The target is the guanine nucleotide exchange factor MSS4 from Trichoplax.

Target sequence: MATNDNQEVQSASDSNHQLTADGKNAQMIICPNCRCKILLKKTAELVNTDIFLPYMRVKKNTSNQESGQVDGEQLSQFWKVDNMFTFENVGFTKTVGSSIKYLICADCEIGPIGWHDINDKTTFLIATQRIHYSD

Starting minibinder: SKYIKELRELLNEKEPFSEKEFEGMVEFYREELKKANGDREEIIYLFKKALRFRKGFNFDFEELLNHFKDELSEELKEEIRKLENQ

This is the structural model for those sequences.
Amino acid sequence: MATNDNQEVQSASDSNHQLTADGKNAQMIICPNCRCKILLKKTAELVNTDIFLPYMRVKKNTSNQESGQVDGEQLSQFWKVDNMFTFENVGFTKTVGSSIKYLICADCEIGPIGWHDINDKTTFLIATQRIHYSD
Amino acid sequence: SKYIKELRELLNEKEPFSEKEFEGMVEFYREELKKANGDREEIIYLFKKALRFRKGFNFDFEELLNHFKDELSEELKEEIRKLENQ
Repeated sequence: MATNDNQEVQSASDSNHQLTADGKNAQMIICPNCRCKILLKKTAELVNTDIFLPYMRVKKNTSNQESGQVDGEQLSQFWKVDNMFTFENVGFTKTVGSSIKYLICADCEIGPIGWHDINDKTTFLIATQRIHYSD
Repeated sequence: SKYIKELRELLNEKEPFSEKEFEGMVEFYREELKKANGDREEIIYLFKKALRFRKGFNFDFEELLNHFKDELSEELKEEIRKLENQ
């Protein structure tokens, strides 16, 4: 039985995001670490936008030796909601720079999983590469 | 970079909701309470969700409850108040 790569999704954009007919998340979105609910089914739309997110941090220890040039990555695919109260379980960082808040799992505090600009009241973003799905 | 502090430090500082953000919370929860239609477990869950926003924001939880004094029994409100201390 040979592997069949014409139906398999590659790992880098391998977020398993199934959409409803109207473009909403067909599956529940969960924390990749503790599996708590982040967004229920049919609450967010998939958008393409270029956003810089710091790399996700392991909760403890040794990342003090980050002597590299890059402190994060540009991501391009996000789940968008237009009301912060739609989230089941996210926390927000203090405002960074002039207007940005990063989103995290409120239970286990892993993140950043998302992004918000306080000047754009209707745009709250969760990166597809930083969450998992549940039926 | 100067704008990317350690995540833990950024989580330990809370900012107040703006007046408009709090009004938005009240409006959202009024609609959600209508959908819950008196279901005790759903109502408790909704207010547990509200408290999760304390990861990053300060807001007056008692004031939020007072917006729904006609929708919630006193017994249920007291149970909800206990959530804040968990």

All structures and binding effects described here are inferred by computation, not observed in experiments.

The first mutant, L10I+E21Q, is far less likely to bind than the starting design, by the model. The binder's Leu10, in helix 1, lies against the target's Thr93, Lys94 and Val96 and makes a backbone hydrogen bond with Lys94. Isoleucine keeps the side-chain contacts but loses that bond, and the binder moves, giving up its hydrogen bonds to the target's Thr95 side chain and Asn89. Position 21 only grazes the target either way, so branching close to the backbone at position 10 is the likelier cause.

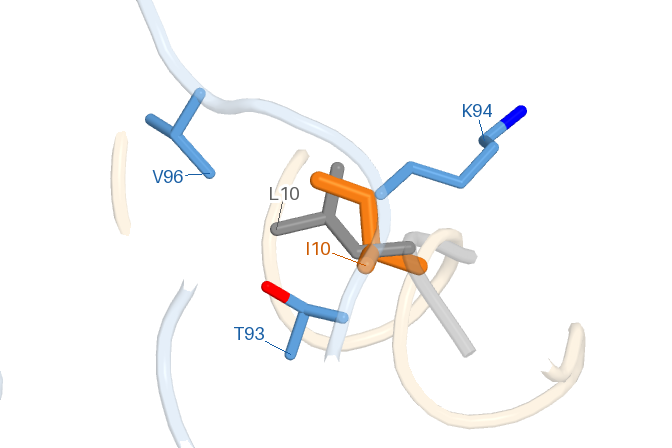
L10I beside the target's Thr93, Lys94 and Val96, with the old side chain in gray, the new one in orange and target residues in blue. Throughout, dashed lines are the polar contacts of just the one model drawn; some don't hold up in repeat predictions, and the text doesn't count them.

With L11R+E13L, predicted affinity decreases. The binder's Leu11 rests on the target's Thr93 and Ile104; arginine still reaches Ile104 and adds a salt bridge to Glu109, but leaves Thr93. In the following loop, leucine at 13 touches the target's Lys94 without the charge pairing that glutamate offered. One salt bridge is traded for another, and the binder settles into a position that costs further contacts.

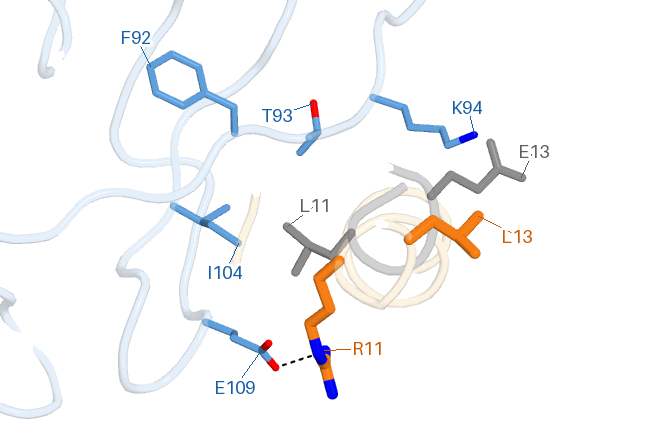
L11R+E13L with the target's Phe92, Thr93, Lys94, Ile104 and Glu109.

S1N+F53Q is more likely to bind, by the model, and becomes the baseline. Position 1 has no lasting contact before or after. In helix 3, the binder's Phe53 sat against the target's Met84, Phe85 and Phe92, whereas glutamine hydrogen bonds to the backbone of Phe85 and Phe87. The binder repositions: its Lys49 gains a bond to the target's Thr86 backbone and its Arg52 pairs with Glu88, although Leu10 loses its backbone bond to the target's Lys94. I infer that an amide suits this spot because it can satisfy main-chain groups that a phenyl ring cannot.

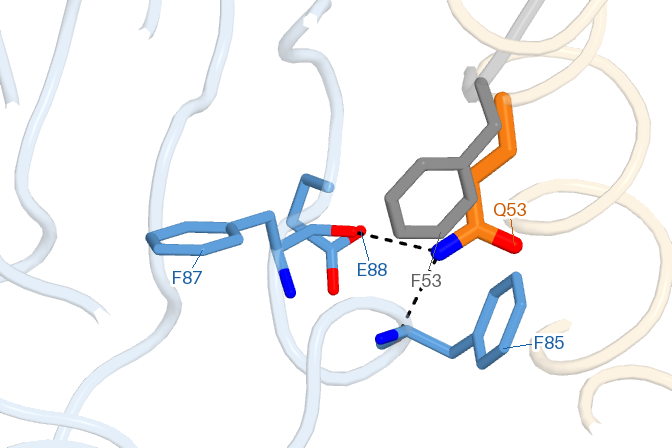
F53Q near the target's Phe85, Phe87 and Glu88, with the old binder laid onto the new pose.

I4F+E15D leaves predicted affinity essentially unchanged, so the baseline stays. The binder's Ile4 touches the target's Asp71, while phenylalanine only brushes Arg57. In the loop, the binder's Glu15 makes a backbone hydrogen bond with the target's Phe92 and a salt bridge with Lys101. Aspartate loses the former and leans toward Lys94, but keeps the salt bridge, which suggests that charge matters more here than length.

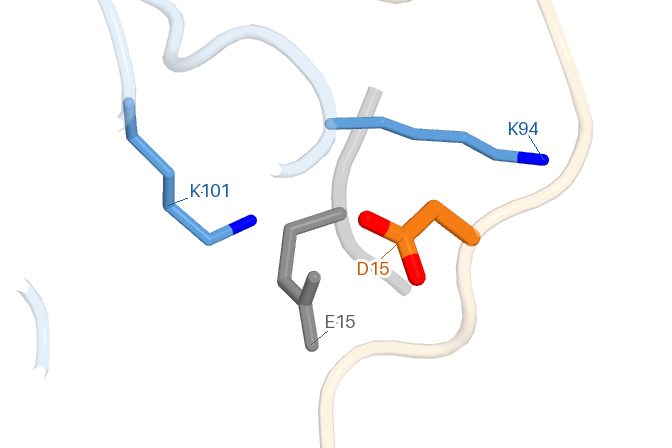
E15D with the target's Lys94 and Lys101, the old binder superposed on the new pose.

Predicted affinity decreases for K2N+M25G. Neither residue at position 2 engages the target. The binder's Met25, in helix 2, covers part of the target's Phe85, and glycine leaves hardly any contact. A few contacts appear elsewhere, but they probably cannot make up for an uncovered aromatic ring and a more flexible helix.

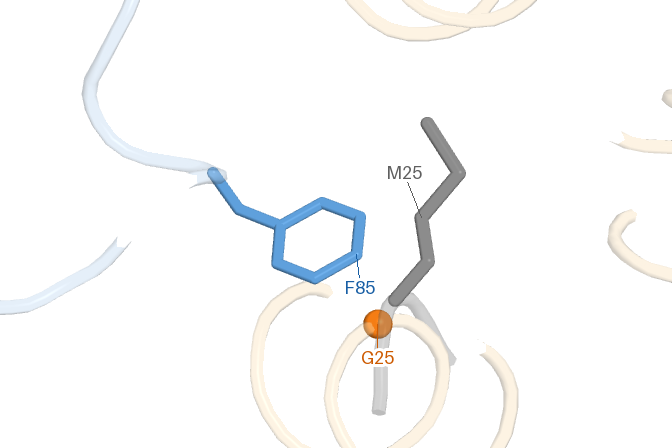
M25G next to the target's Phe85.

E15P+K49L is much less likely to bind, by the model, which can no longer place the binder reliably. Proline removes both the charge and the backbone NH at position 15. Leucine removes the amine through which the binder's Lys49, in helix 3, bonds to the backbone of the target's Phe85 and Thr86 and pairs with Glu88. Either loss could be responsible.

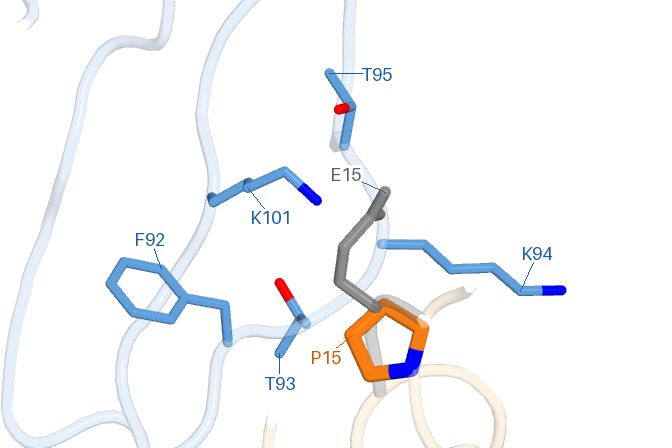
E15P with the target's Phe92, Thr93, Lys94, Thr95 and Lys101.

L11F+F28W brings a large decrease in predicted affinity. At position 11, phenylalanine gives up leucine's contact with the target's Ile104 and lies against Gly111 and Pro112. In helix 2, the binder's Phe28 spans the target's Asn83, Phe85 and Thr86, but tryptophan retains only Phe85. Both larger rings seem to fit less well than the side chains they replace.

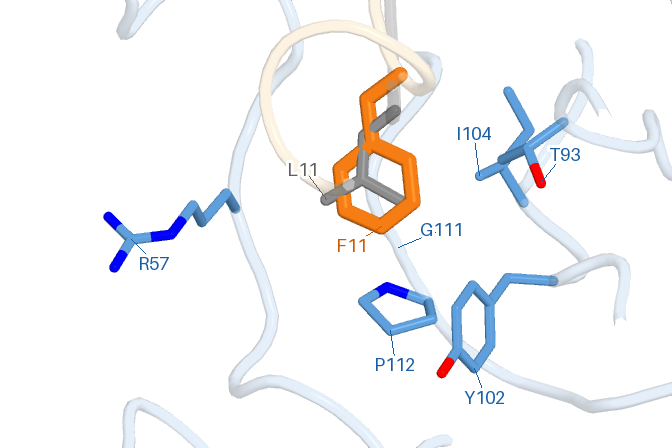
L11F among target residues including Thr93, Ile104, Gly111 and Pro112.

By the model, Y3I+E15T is less likely to bind. Position 3 makes only glancing contact with either side chain. Threonine at 15 keeps the backbone bond to the target's Phe92, but meets Lys101 with a neutral hydrogen bond instead of a salt bridge. Since the aspartate mutant held its ground, the missing charge is a reasonable explanation.

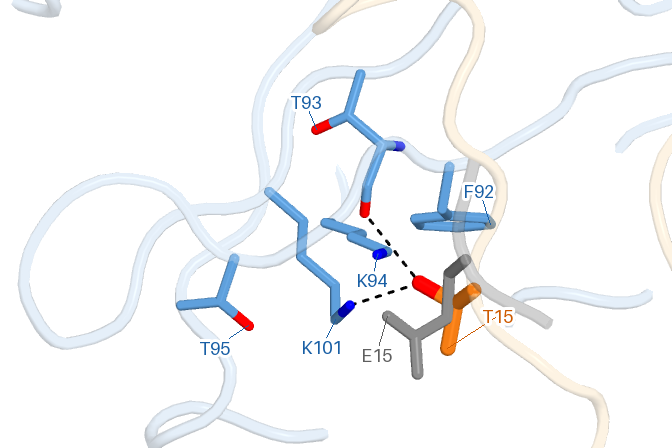
E15T with the target's Phe92, Thr93, Lys94, Thr95 and Lys101.

For R52E+Q53H, predicted affinity decreases sharply. Reversing the charge at position 52 breaks the salt bridge with the target's Glu88 and presumably repels it. Histidine at 53 keeps the hydrogen bond to the target's Phe87 backbone but merely rests against Phe85. The binder shifts, and its Tyr45 also lets go of the target's Glu88, so much of the polar network on helix 3 comes apart.

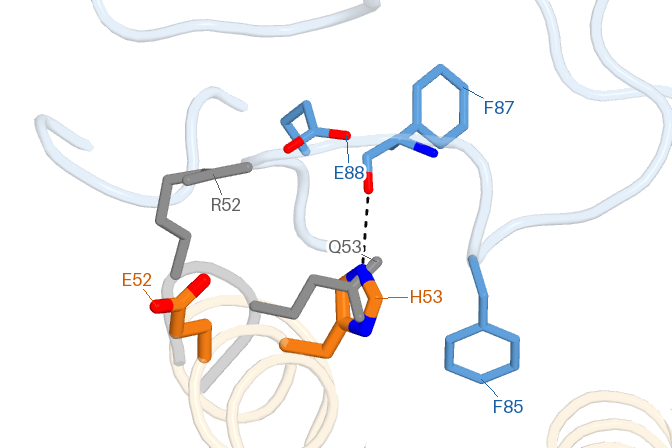
R52E+Q53H facing the target's Phe85, Phe87 and Glu88.

The mutant K14R+M25G is less likely to bind, by the model. Arginine at loop position 14 preserves lysine's salt bridge with the target's Glu109 and adds a hydrogen bond to the Ala106 backbone. Glycine at 25 again leaves the target's Phe85 almost untouched. Both mutants carrying M25G lose ground, which points to the glycine and leaves the value of the arginine open.

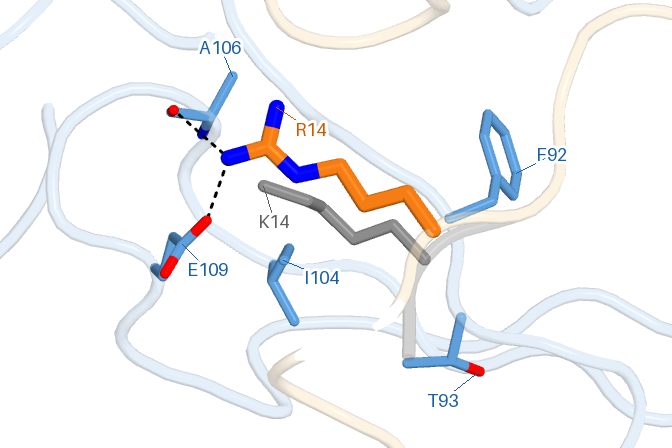
K14R near the target's Phe92, Thr93, Ile104, Ala106 and Glu109.

Predicted affinity decreases with E15A+F57L. Alanine at 15 keeps the backbone bond to the target's Phe92 but has nothing to offer Lys101. In the loop after helix 3, leucine at 57 touches the same target residues as phenylalanine did, Met84, Phe85 and Phe92, though with less surface. The result fits a preference for an acid at 15, but the smaller hydrophobe may contribute.

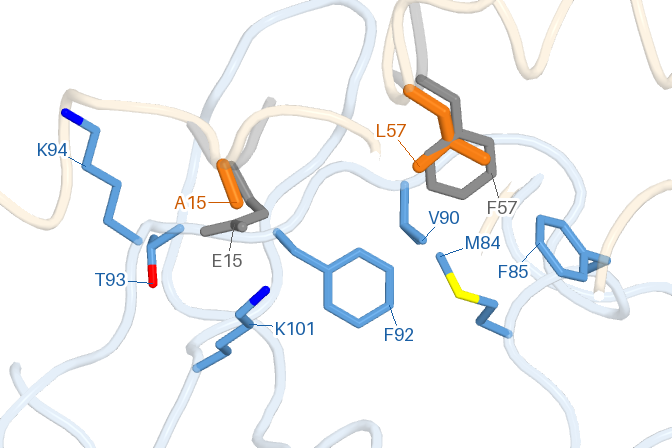
E15A+F57L with target residues including Met84, Phe85, Phe92 and Lys101.

L10T+K49Q is far less likely to bind, by the model, and yields no dependable placement to inspect. Threonine puts a small, polar, branched side chain where leucine met the target's Thr93, Lys94 and Val96. Glutamine at 49 can donate hydrogen bonds but cannot form a salt bridge with the target's Glu88. Each position has now featured in two large predicted losses, always with another mutation alongside.

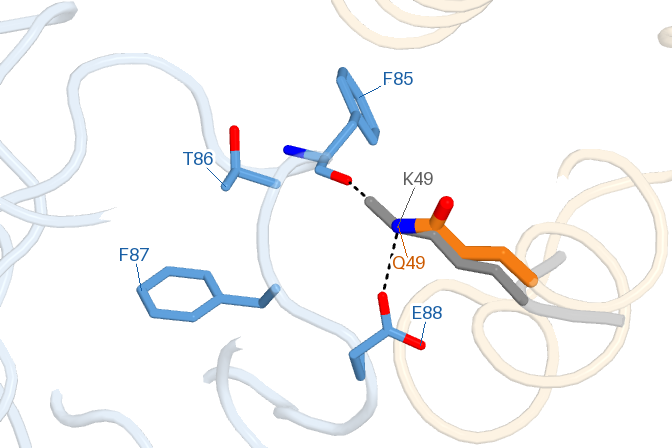
K49Q beside the target's Phe85, Thr86, Phe87 and Glu88.

With L11F+F17A, predicted affinity decreases. This time phenylalanine at 11 does reach the target's Thr93 and Ile104, so the ring can be accommodated. Alanine at loop position 17, however, loses the contact with the target's Phe85, and the binder's Phe57 comes away from the target's Phe92. Thinner hydrophobic cover may explain the result, though L11F could share the blame.

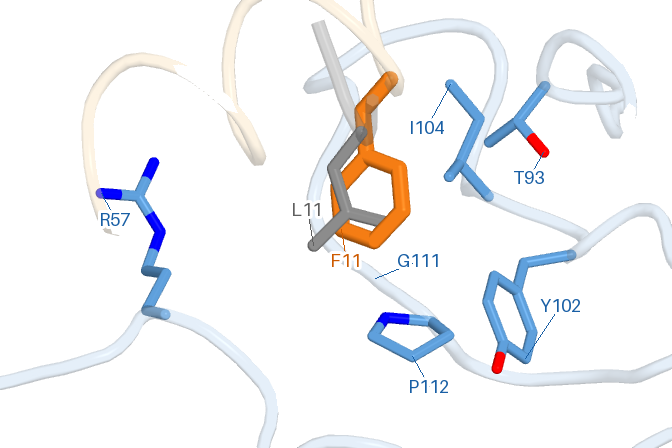
L11F surrounded by target residues including Thr93, Tyr102, Ile104 and Pro112.

Predicted affinity increases for K14R+F17L, which is carried forward as the new baseline. Arginine at 14 pairs with the target's Glu109 as lysine did, and leucine at 17 lies against Phe85 as phenylalanine did. The partners are unchanged, so the contacts do not explain the gain, and neither mutation can take the credit alone. Leucine does preserve the hydrophobic contact that alanine lost.

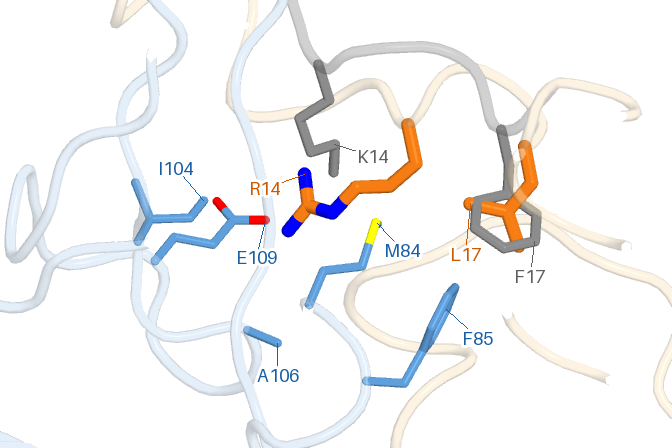
K14R+F17L with the target's Met84, Phe85, Ile104, Ala106 and Glu109, the old binder laid onto the new pose.

K2N+L11V is about as likely to bind as the baseline, by the model, and is not kept. Position 2 remains away from the target, and valine at 11 still contacts the target's Ile104. The binder's Glu13 loses its salt bridge with the target's Lys94 at no evident net cost. A compact aliphatic residue seems sufficient at 11.

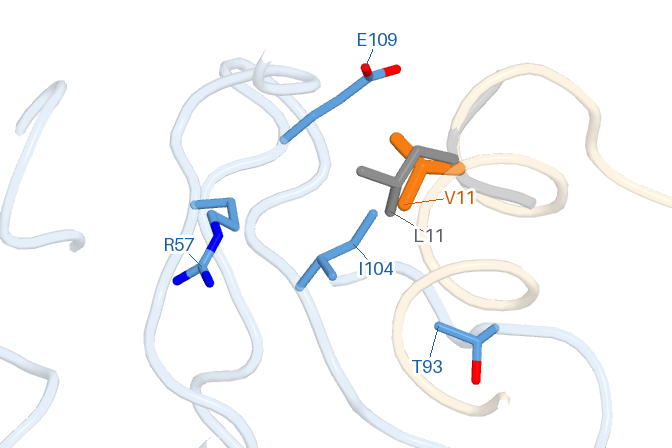
L11V with the target's Arg57, Thr93, Ile104 and Glu109.

E42F+K55W produces a steep decrease in predicted affinity. Position 42 stays out of the interface with either residue. The binder's Lys55, also in helix 3, pairs with the target's Asp107, whereas tryptophan only skims Ala106, and the binder is displaced. A bulky neutral ring is probably a poor match for this acidic loop, although an indirect effect of E42F cannot be excluded.

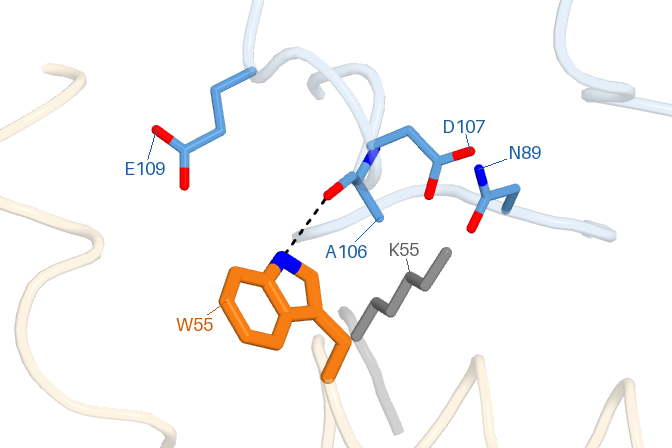
K55W near the target's Asn89, Ala106, Asp107 and Glu109.

By the model, R14Q+M25L is less likely to bind. Glutamine at 14 exchanges the salt bridge with the target's Glu109 for a hydrogen bond to the Phe92 backbone. Leucine at 25 maintains contact with the target's Phe85. The lost charge is the more visible change, but leucine may also fit less closely than the flexible methionine.

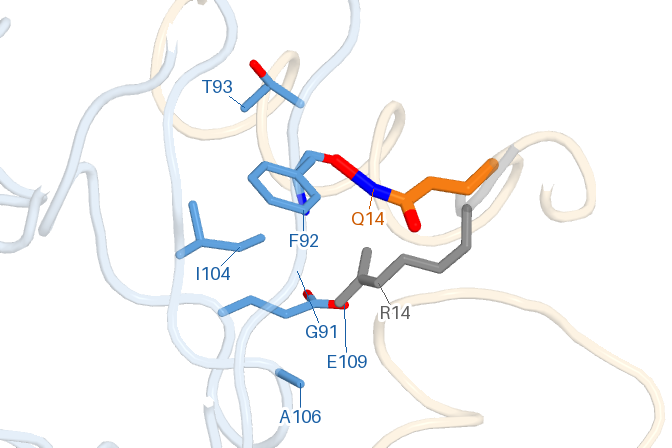
R14Q with target residues including Phe92, Ala106 and Glu109.

K20R+M25Y is much less likely to bind, by the model. Position 20 hardly reaches the target's Lys121 in either form. Tyrosine at 25 loses methionine's contact with the target's Phe85, and as the binder moves, its Leu17 leaves that ring too, while its Phe28 and Lys49 part from the target's Thr86. I suspect tyrosine is too bulky for the cluster around Phe85.

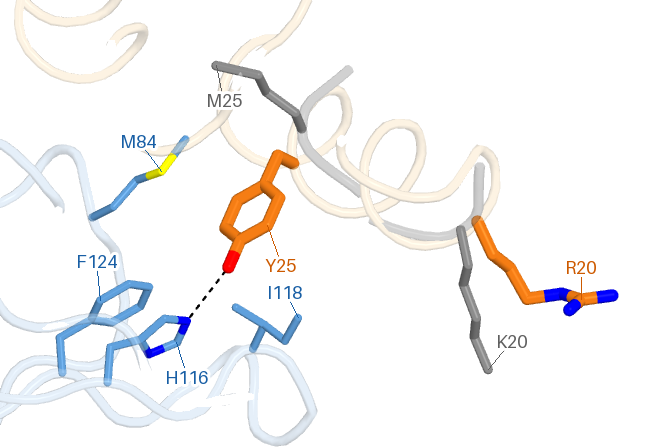
K20R+M25Y with the target's Met84, His116, Ile118 and Phe124, the old binder superposed on the new pose.

For N1H+G24F, predicted affinity decreases. Histidine at 1 loses a faint contact with the target's Asp71, and phenylalanine at 24 engages the target's Phe85 no more than glycine did. The binder's Leu7 also slips off the target's Pro112. These small changes offer no clear explanation.

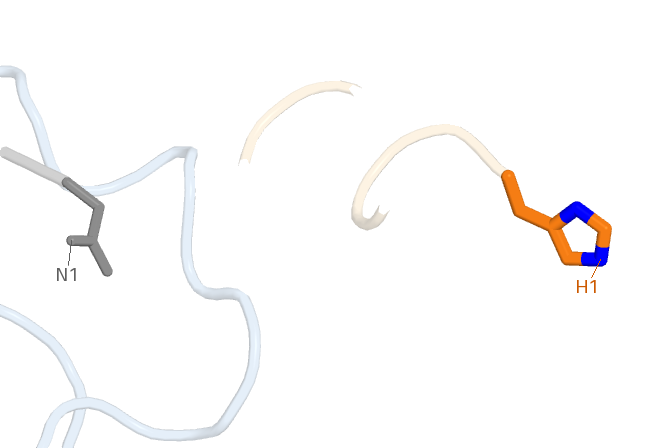
N1H with the old binder laid onto the new pose and no target residue close enough to be drawn.

The best design is therefore the baseline carrying S1N+K14R+F17L+F53Q. Its interface is modelled with confidence, and its predicted affinity is greatly increased over the start.

Final sequence: NKYIKELRELLNEREPLSEKEFEGMVEFYREELKKANGDREEIIYLFKKALRQRKGFNFDFEELLNHFKDELSEELKEEIRKLENQ

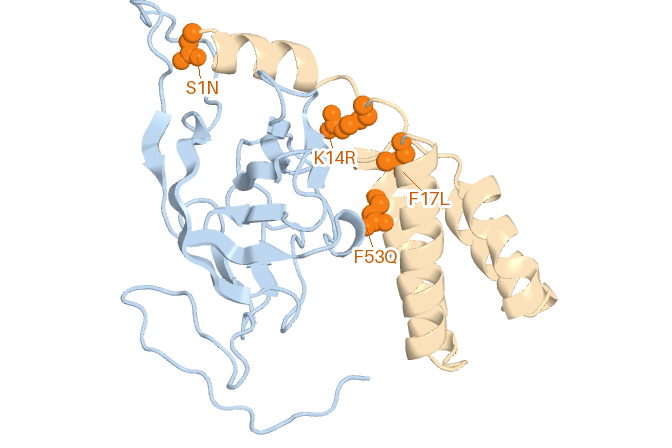
The whole final complex, with the target in pale blue, the binder in pale orange and the side chains that differ from the start as orange spheres.

Because the mutations came in pairs, the preferences at single positions are inferences. The predictions favor a close-fitting hydrophobic cover over the target's Phe85, supplied by the binder's Leu17, Met25, Phe28 and Phe57, the last also reaching the target's Met84 and Phe92. Along helix 1 they favor leucine at 10, against the target's Thr93 and Lys94, and leucine or valine at 11, against Ile104.

Beside these patches, the predictions favor polar side chains. The binder's Gln53 and Lys49 bond to the backbone of the target's Phe85 to Phe87, while its Tyr45, Lys49 and Arg52 converge on the target's Glu88. Positive charges at binder positions 14 and 55 meet the target's Glu109 and Asp107. An acid is preferred at 15, near the target's Lys94 and Lys101, although its salt bridge is not a steady feature of the final model.

What the predictions disfavor is removing or reversing these charges, putting isoleucine or threonine at 10, stripping position 17 or 25 down to a tiny side chain, and introducing larger aromatic rings at 11, 25, 28 or 55.